The starting design was a helical minibinder of 63 residues, modelled against a high mobility group box domain-containing protein from Rhizophagus.

Target sequence, possibly one domain of the full protein: MMNFQPGTDEEIVVNSTYNFNLDIEILLNTSFTPRRARHIQRLHLAYHPRPPNPFILYRKDKAVGPEFVGLKTSELSRRIADMWRNESAEVKDLFHALARMAKRRYWNTYNYH

Starting binder sequence: QEVELDIDEEEYFQLKEIVEAFLAEYAGYSPEVAYRELRRYLRDQYGLSDEEFEALIRRFEGQ

Modelled complex:
Amino acid sequence: MMNFQPGTDEEIVVNSTYNFNLDIEILLNTSFTPRRARHIQRLHLAYHPRPPNPFILYRKDKAVGPEFVGLKTSELSRRIADMWRNESAEVKDLFHALARMAKRRYWNTYNYH
Amino acid sequence: QEVELDIDEEEYFQLKEIVEAFLAEYAGYSPEVAYRELRRYLRDQYGLSDEEFEALIRRFEGQ
């Protein structure tokens, strides 16, 4: 692709300096389950679900970081939520962009034409 | 009277992580707000009925 449209989700991701712990492909596929896939297929033309919660993607990326090894899941979640609330607008915009990308990928995969 | 949640262990584990994330994200809100938003999210994204949501929460809190 020779040109990006300003403000596209893909442009936001490509231009980001955020250091991911996980491969972005893993984050984009985070919400897959057979139940979710069946639900999305049933919604086909009637309802377009909202993007996944961007904090859930952020938590998934942070949770595999070395600073959280050995922590109880409840404590880990609390600490990452505090980090999220204090994150820059740039990082929040990044994870909102990833959430929109994940939704589009999921919708395109299971909304068969 | 009691509805069982029709999911396997892998799906339960994914839903459990979502429950934990929502409770942590909404820690500054009343429990009613947190569970209302969680119920709405799981209905919209996973198609959980109210009965299935209650079953999930019972399973989560029983651990």

Every structure and outcome described here was computed, and none came from a measurement.

The binder's first helix lay across target Phe55, Ile56 and the helical stretch from Thr73 to Arg85. Its second helix followed the target loop from Arg50 to Asn53 and reached Arg36 and His39. Binder Leu48, in a loop, and Glu52, in the third helix, both met target Arg35.

## Candidate 1: positions 11 and 25

In the binder's first helix, Glu11 was swapped to Lys and Glu25 to Arg. Glu11 had rested against target Thr33 and Pro34 and hydrogen-bonded to the Arg35 backbone. Glu25 had lain on target Phe55, with hydrogen bonds to Asn53 and, through its own backbone, to Arg85.

The candidate ranked far worse than the start, which remained the incumbent, the best design so far. No reliable placement on the target emerged. Reversing two negative charges near target arginines may have caused repulsion, though neither swap was tested alone.

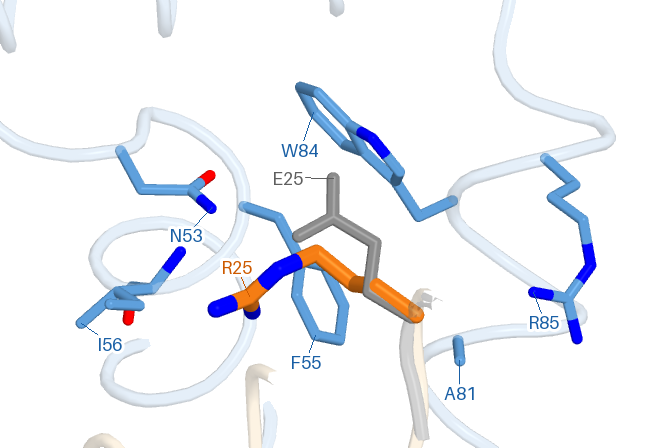
Glu25 to Arg laid onto the earlier pose, with the old side chain in gray, the new one in orange, and target residues including Asn53, Phe55 and Arg85 in blue. The close-ups each come from a single predicted structure, whose polar contacts are dashed; the text counts only contacts that most of the models share.

## Candidate 2: positions 7 and 46

The binder swaps were Ile7 to Met and Tyr46 to Phe. Ile7, in a loop, had only grazed target Arg35, while Tyr46, in the second helix, had leaned on target Arg36.

The calculation strongly disfavored the pair and left the binding position uncertain. Phe retains the ring of Tyr without its hydroxyl, so lost polarity was a possible cause, but Met7 could also have contributed.

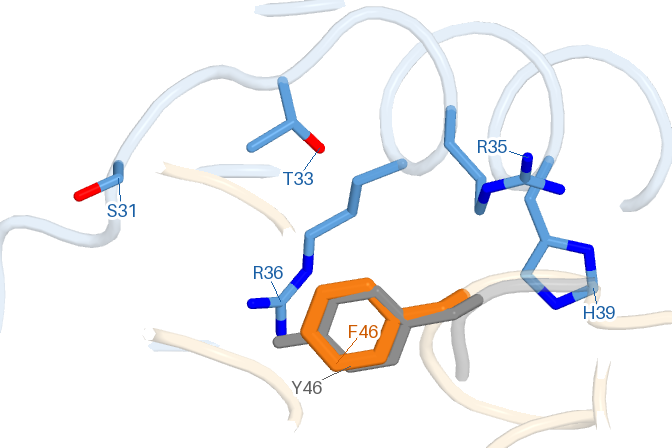
Tyr46 to Phe, with target Ser31, Arg35, Arg36 and His39.

## Candidate 3: positions 11 and 17

Binder Glu11 went to Tyr and Glu17 to Arg. Glu11 had contacted the target from Thr33 to Arg35, and Glu17, further along the first helix, had brushed target Arg59.

This design was predicted to bind far worse, and its placement was too uncertain to read contacts from. As in Candidate 1, the binder had become less negative, which plausibly suited the arginine-rich site poorly.

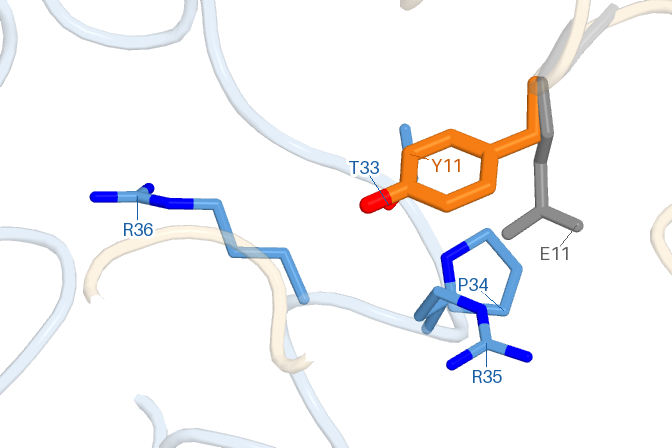
Glu11 to Tyr laid onto the earlier pose, beside target Thr33, Pro34, Arg35 and Arg36.

## Candidate 4: position 41

A single swap in the binder's second helix took Tyr41 to Glu. The tyrosine had sat against target Pro52, Asn53 and Ile56 and hydrogen-bonded to the Asn53 backbone.

The candidate ranked far better and became the incumbent. Glu41 gave up Ile56 but preserved the other contacts, including the hydrogen bond. Elsewhere, binder Glu17 gained contact with target Thr73, binder Glu20 with target Ser74, and binder Arg40 with target Arg50. Removing the bulky ring may have let the helices settle more closely, while the added negative charge probably complemented the basic surface.

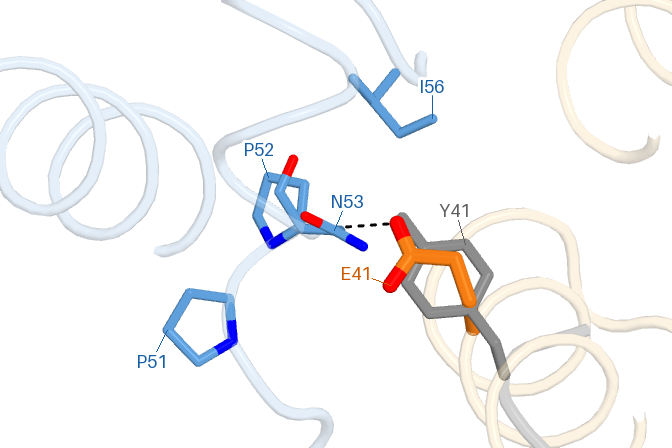
Tyr41 to Glu, with target Pro51, Pro52, Asn53 and Ile56.

## Candidate 5: positions 17 and 41

On this new background, binder Glu17 was changed to Lys and Glu41 to Pro. Glu17 had touched target Thr73, and Glu41 had held the target loop at Pro52 and Asn53.

Predicted binding was far worse, with no dependable model of the complex. Proline lacks the backbone hydrogen that a helix uses for bonding, so it may have distorted the second helix. The charge reversal at position 17 offered another explanation.

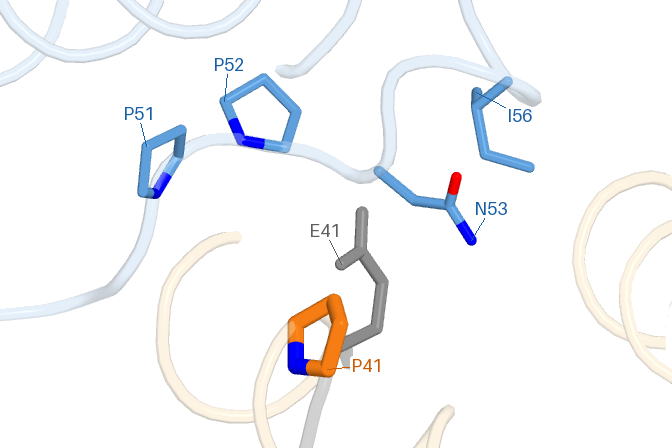
Glu41 to Pro laid onto the earlier pose, near target Pro52, Asn53 and Ile56.

## Candidate 6: positions 20 and 46

This candidate combined binder Glu20 to Asp with Tyr46 to Phe. In the incumbent, Glu20 had reached from the first helix to target Thr73 and Ser74, hydrogen-bonding to Thr73. Tyr46 had rested on target Ser31 and Arg36.

It was strongly disfavored. Asp20 only skimmed the target and lost the hydrogen bond, while Phe46 stayed on Arg36 and made a backbone hydrogen bond to target Arg35. Binder Glu17 also slipped off Thr73. Asp has the charge of Glu but is one carbon shorter, so insufficient reach may have added to any cost of Phe46.

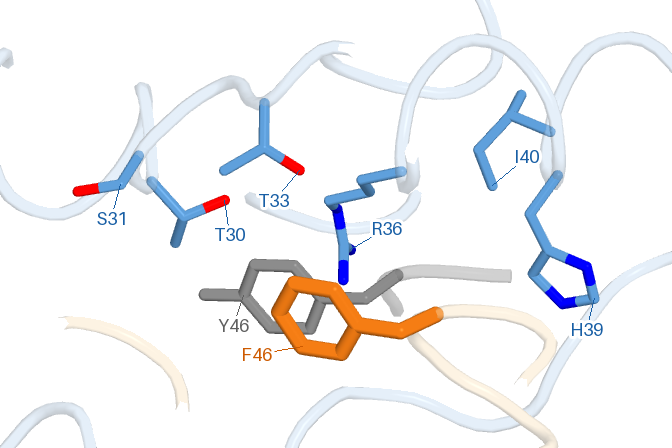
Tyr46 to Phe, with target Ser31, Thr33, Arg36 and Ile40.

## Candidate 7: positions 7 and 22

Binder Ile7 was swapped to Asn and Phe22 to Trp. Ile7 had lain at the fringe of target Arg35, whereas Phe22, in the first helix, had nestled against target Asn53 and Ile56.

The result ranked far worse. Asn7 made no lasting contact, and Trp22 kept only a faint touch on Asn53. Binder Glu20 traded its hydrogen bond to target Thr73 for a salt bridge with target Arg59. The larger ring may have fitted poorly and shifted the helix, although its effect was not isolated.

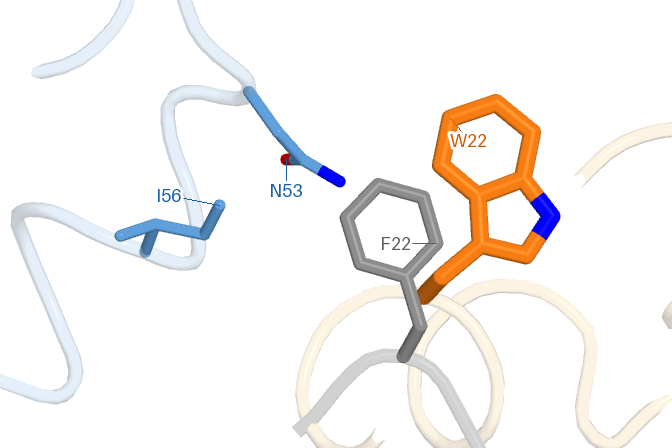
Phe22 to Trp, with target Asn53 and Ile56.

## Candidate 8: positions 11 and 20

The binder swaps were Glu11 to Asp and Glu20 to Phe. In the incumbent, Glu11 had only brushed target Thr33 and Arg35, while Glu20 had contacted target Ser74 and hydrogen-bonded to Thr73.

The design was predicted to bind far worse. Yet Asp11 fitted against target Thr33, Pro34 and Arg35 with new hydrogen bonds, and binder Asp6 gained a salt bridge with target Arg38. Phe20 still covered Thr73 and Ser74, without the hydrogen bond. Placing a nonpolar ring against those hydroxyls may have outweighed the gains.

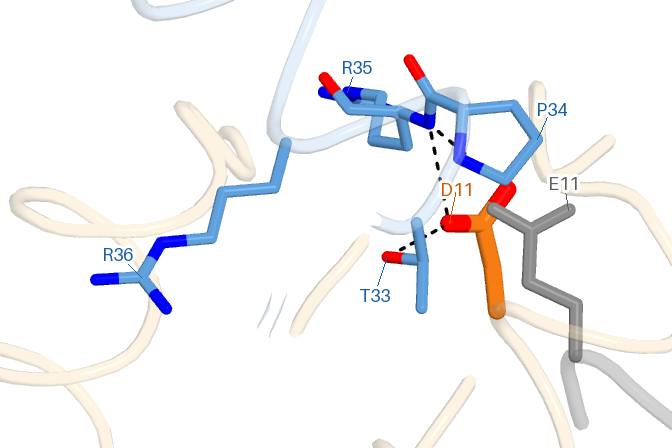
Glu11 to Asp, with target Thr33, Pro34, Arg35 and Arg36.

## Candidate 9: position 26

Binder Tyr26, in the first helix, was changed to Arg. The tyrosine had made no consistent contact with the target.

The calculation strongly disfavored the swap and could not place the binder reliably. Interface contacts did not explain this. Tyr26 may have supported the binder's own fold, or the extra positive charge may have been unwelcome.

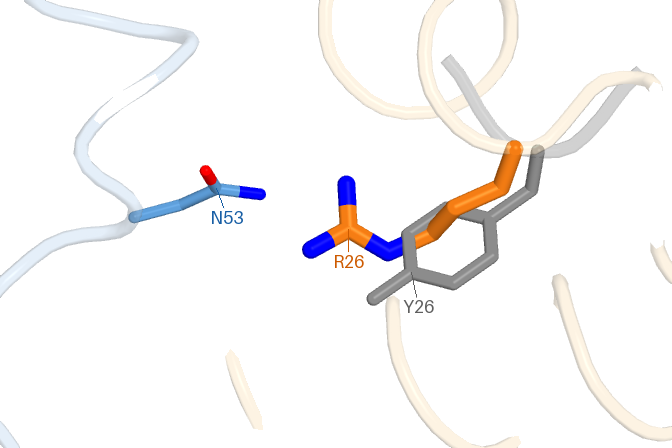
Tyr26 to Arg laid onto the earlier pose, with target Asn53.

## Candidate 10: positions 43 and 46

In the binder's second helix, Arg43 went to Gln and Tyr46 to Phe. Arg43 had lightly touched target Tyr47, and Tyr46 had lain against target Ser31 and Arg36.

The candidate ranked far worse, and no trustworthy arrangement was found. Phe46 had now fared badly with three different partners, which cast suspicion on it without isolating its effect.

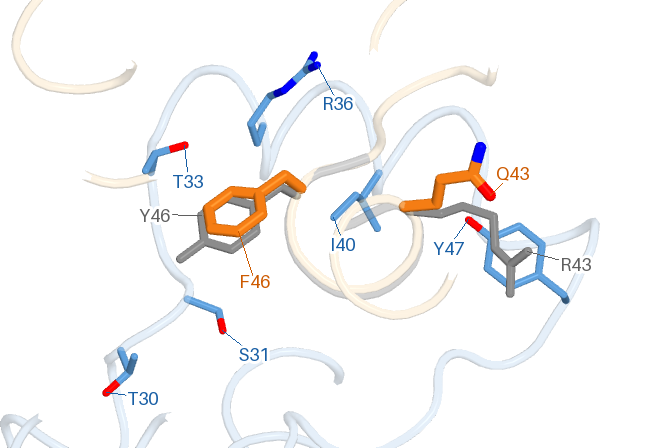
Tyr46 to Phe and Arg43 to Gln laid onto the earlier pose, with target Ser31, Arg36 and Tyr47.

## Candidate 11: position 45

Binder Gln45, in the second helix, was swapped to Phe. It had rested on target Pro52 and hydrogen-bonded to the Arg50 backbone.

Predicted binding was worse. Phe45 retained Pro52 and reached target Phe32, but the hydrogen bond disappeared. The new aromatic contact apparently did not repay the loss of a polar partner for the loop backbone.

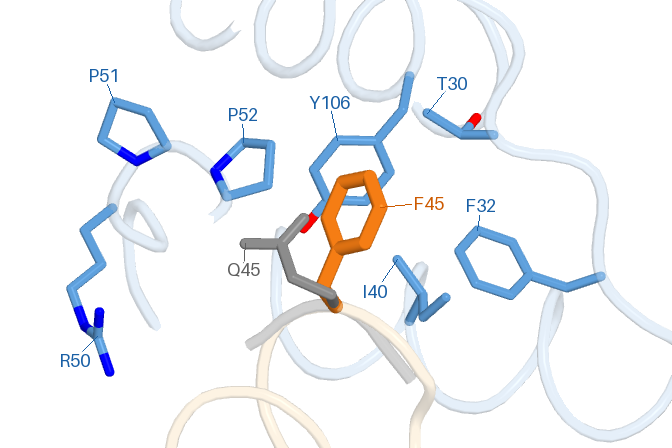
Gln45 to Phe, with target Phe32, Arg50, Pro51 and Pro52.

## Candidate 12: positions 25 and 46

Binder Glu25 was changed to Leu and Tyr46 to Gln. Glu25 had lain on target Phe55 and hydrogen-bonded to Asn53 and, by its backbone, to Arg85. Tyr46 had contacted target Ser31 and Arg36.

The pair was favored by the calculation, and both swaps joined Glu41 in the new incumbent. Leu25 lost the Asn53 bond but kept Phe55 and the backbone bond, while Gln46 lay against target Arg35. Leucine plausibly made a better neighbor for the phenyl ring, and flexible, polar glutamine may have suited the arginine. Either or both could have produced the gain.

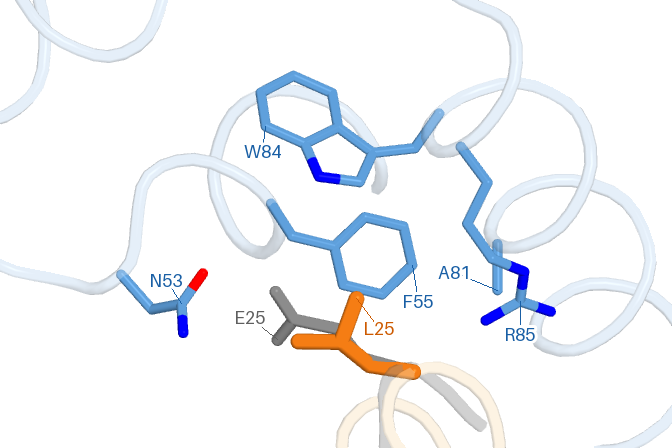
Glu25 to Leu, with target Asn53, Phe55, Trp84 and Arg85.

## Candidate 13: positions 21 and 48

The binder swaps were Ala21 to Val and Leu48 to Phe. Ala21, in the first helix, had made glancing contact with target Phe55, Ile56, Arg59 and Ser77. Leu48 had leaned on target Arg35.

This design ranked far worse than the new incumbent. Val21 pressed against Phe55 and Arg59, Phe48 stayed on Arg35, and binder Glu20 lost target Ser74. Valine may have crowded a tight space, and it favors helices less than alanine does, but the larger Phe48 could have shared the blame.

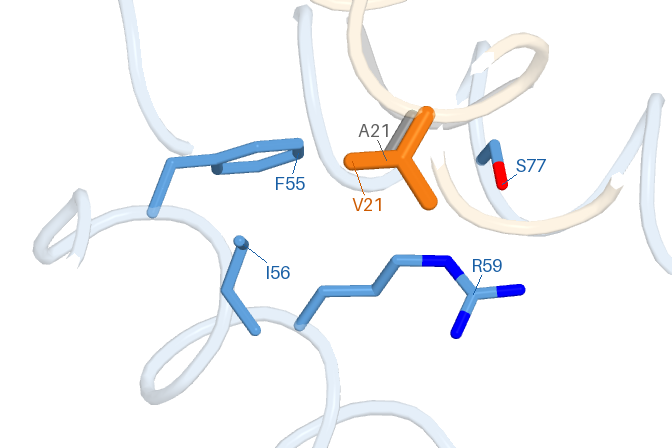
Ala21 to Val, with target Phe55, Ile56, Arg59 and Ser77.

## Candidate 14: positions 41 and 52

Binder Glu41 went to Asp and Glu52 to Gln. Glu41 had contacted target Pro52 and Asn53, bonding to the latter's backbone, and Glu52 had formed a salt bridge with target Arg35.

The calculation disfavored the pair. Asp41 scarcely reached Asn53, Gln52 only grazed Arg35, and binder Asp44 lost its hold on target Pro49 and the Arg50 backbone. Shorter reach at one position and lost charge at the other were both likely costs.

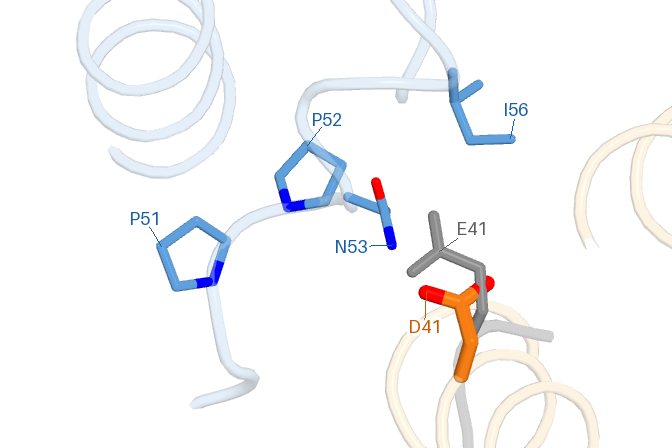
Glu41 to Asp, with target Pro51, Pro52, Asn53 and Ile56.

## Candidate 15: positions 37 and 52

Binder Glu37, in the second helix, was swapped to Lys, and Glu52 to Asp. They had formed salt bridges with target Arg50 and Arg35, respectively.

The candidate was predicted to bind worse. Asp52 preserved its salt bridge, but Lys37 found no stable partner. Binder Arg40 also came away from Arg50, and binder Glu41 from target Pro52. The charge reversal therefore seemed the likelier cause, though it was not tested separately.

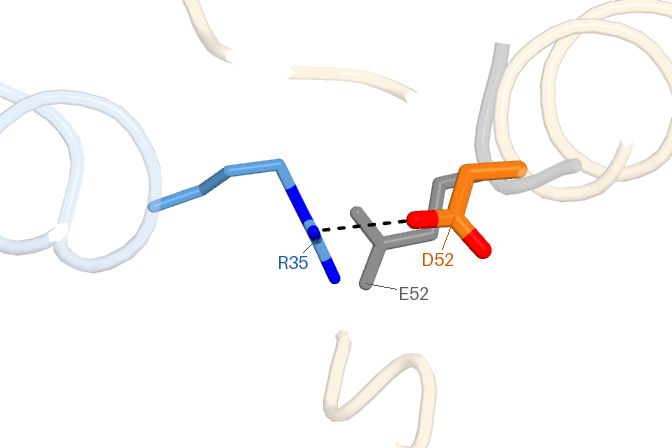
Glu52 to Asp, with target Arg35.

## Candidate 16: positions 17 and 20

Binder Glu17 was changed to Asp and Glu20 to Ala. Both had touched target Thr73, with Glu20 hydrogen-bonding to it and also meeting target Ser74.

It ranked worse, and neither swap was kept. Asp17 formed a salt bridge with target Arg59, while Ala20 made only slight contact with target Thr73 and Ser77. Binder Asp44 again lost target Pro49 and the Arg50 backbone. The new salt bridge apparently could not offset these losses.

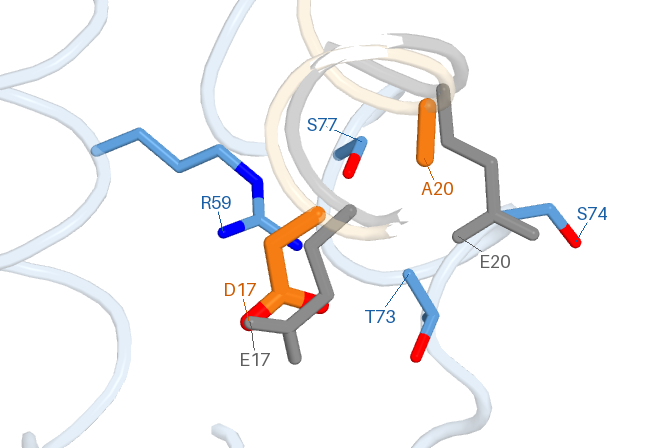
Glu20 to Ala and Glu17 to Asp, with target Arg59, Thr73, Ser74 and Ser77.

## The resulting design and its lessons

Candidate 12 was the best overall. It carried Tyr41 to Glu, Glu25 to Leu and Tyr46 to Gln, ranked far better than the start, and had a confidently predicted interface.

Final binder sequence: QEVELDIDEEEYFQLKEIVEAFLALYAGYSPEVAYRELRRELRDQQGLSDEEFEALIRRFEGQ

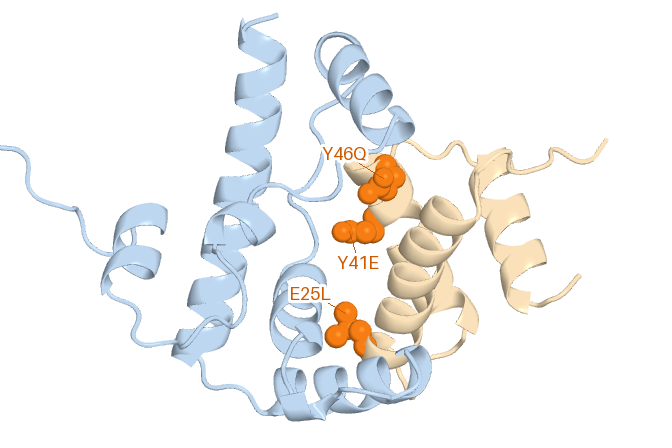
The whole final complex, with the target in pale blue, the binder in pale orange, and the side chains that differ from the start as orange spheres.

Along the target loop from Pro49 to Asn53, the predictions favored polar binder side chains able to reach the backbone: Glu41, Asp44 and Gln45. Glu41 had the clearest support, as the only improvement made by a lone swap. The favored design also set acids against target arginines, with binder Glu37 facing Arg50 and binder Glu11 and Glu52 facing Arg35, where binder Gln46 and Leu48 also rested.

Around target Phe55 and Ile56, the predictions favored nonpolar binder residues of fitting size: a small Ala21, an aromatic Phe22 and an aliphatic Leu25. At target Thr73 they favored the long, hydrogen-bonding side chain of binder Glu20, with Glu17 alongside.

The calculation disfavored designs that added positive charge, shortened Glu20 or Glu41, put proline in the second helix, enlarged positions 21 or 22, or placed Phe at positions 20, 45, 46 or 48. Most of those swaps came in pairs, so the predictions spoke more firmly against the combinations than against any one member.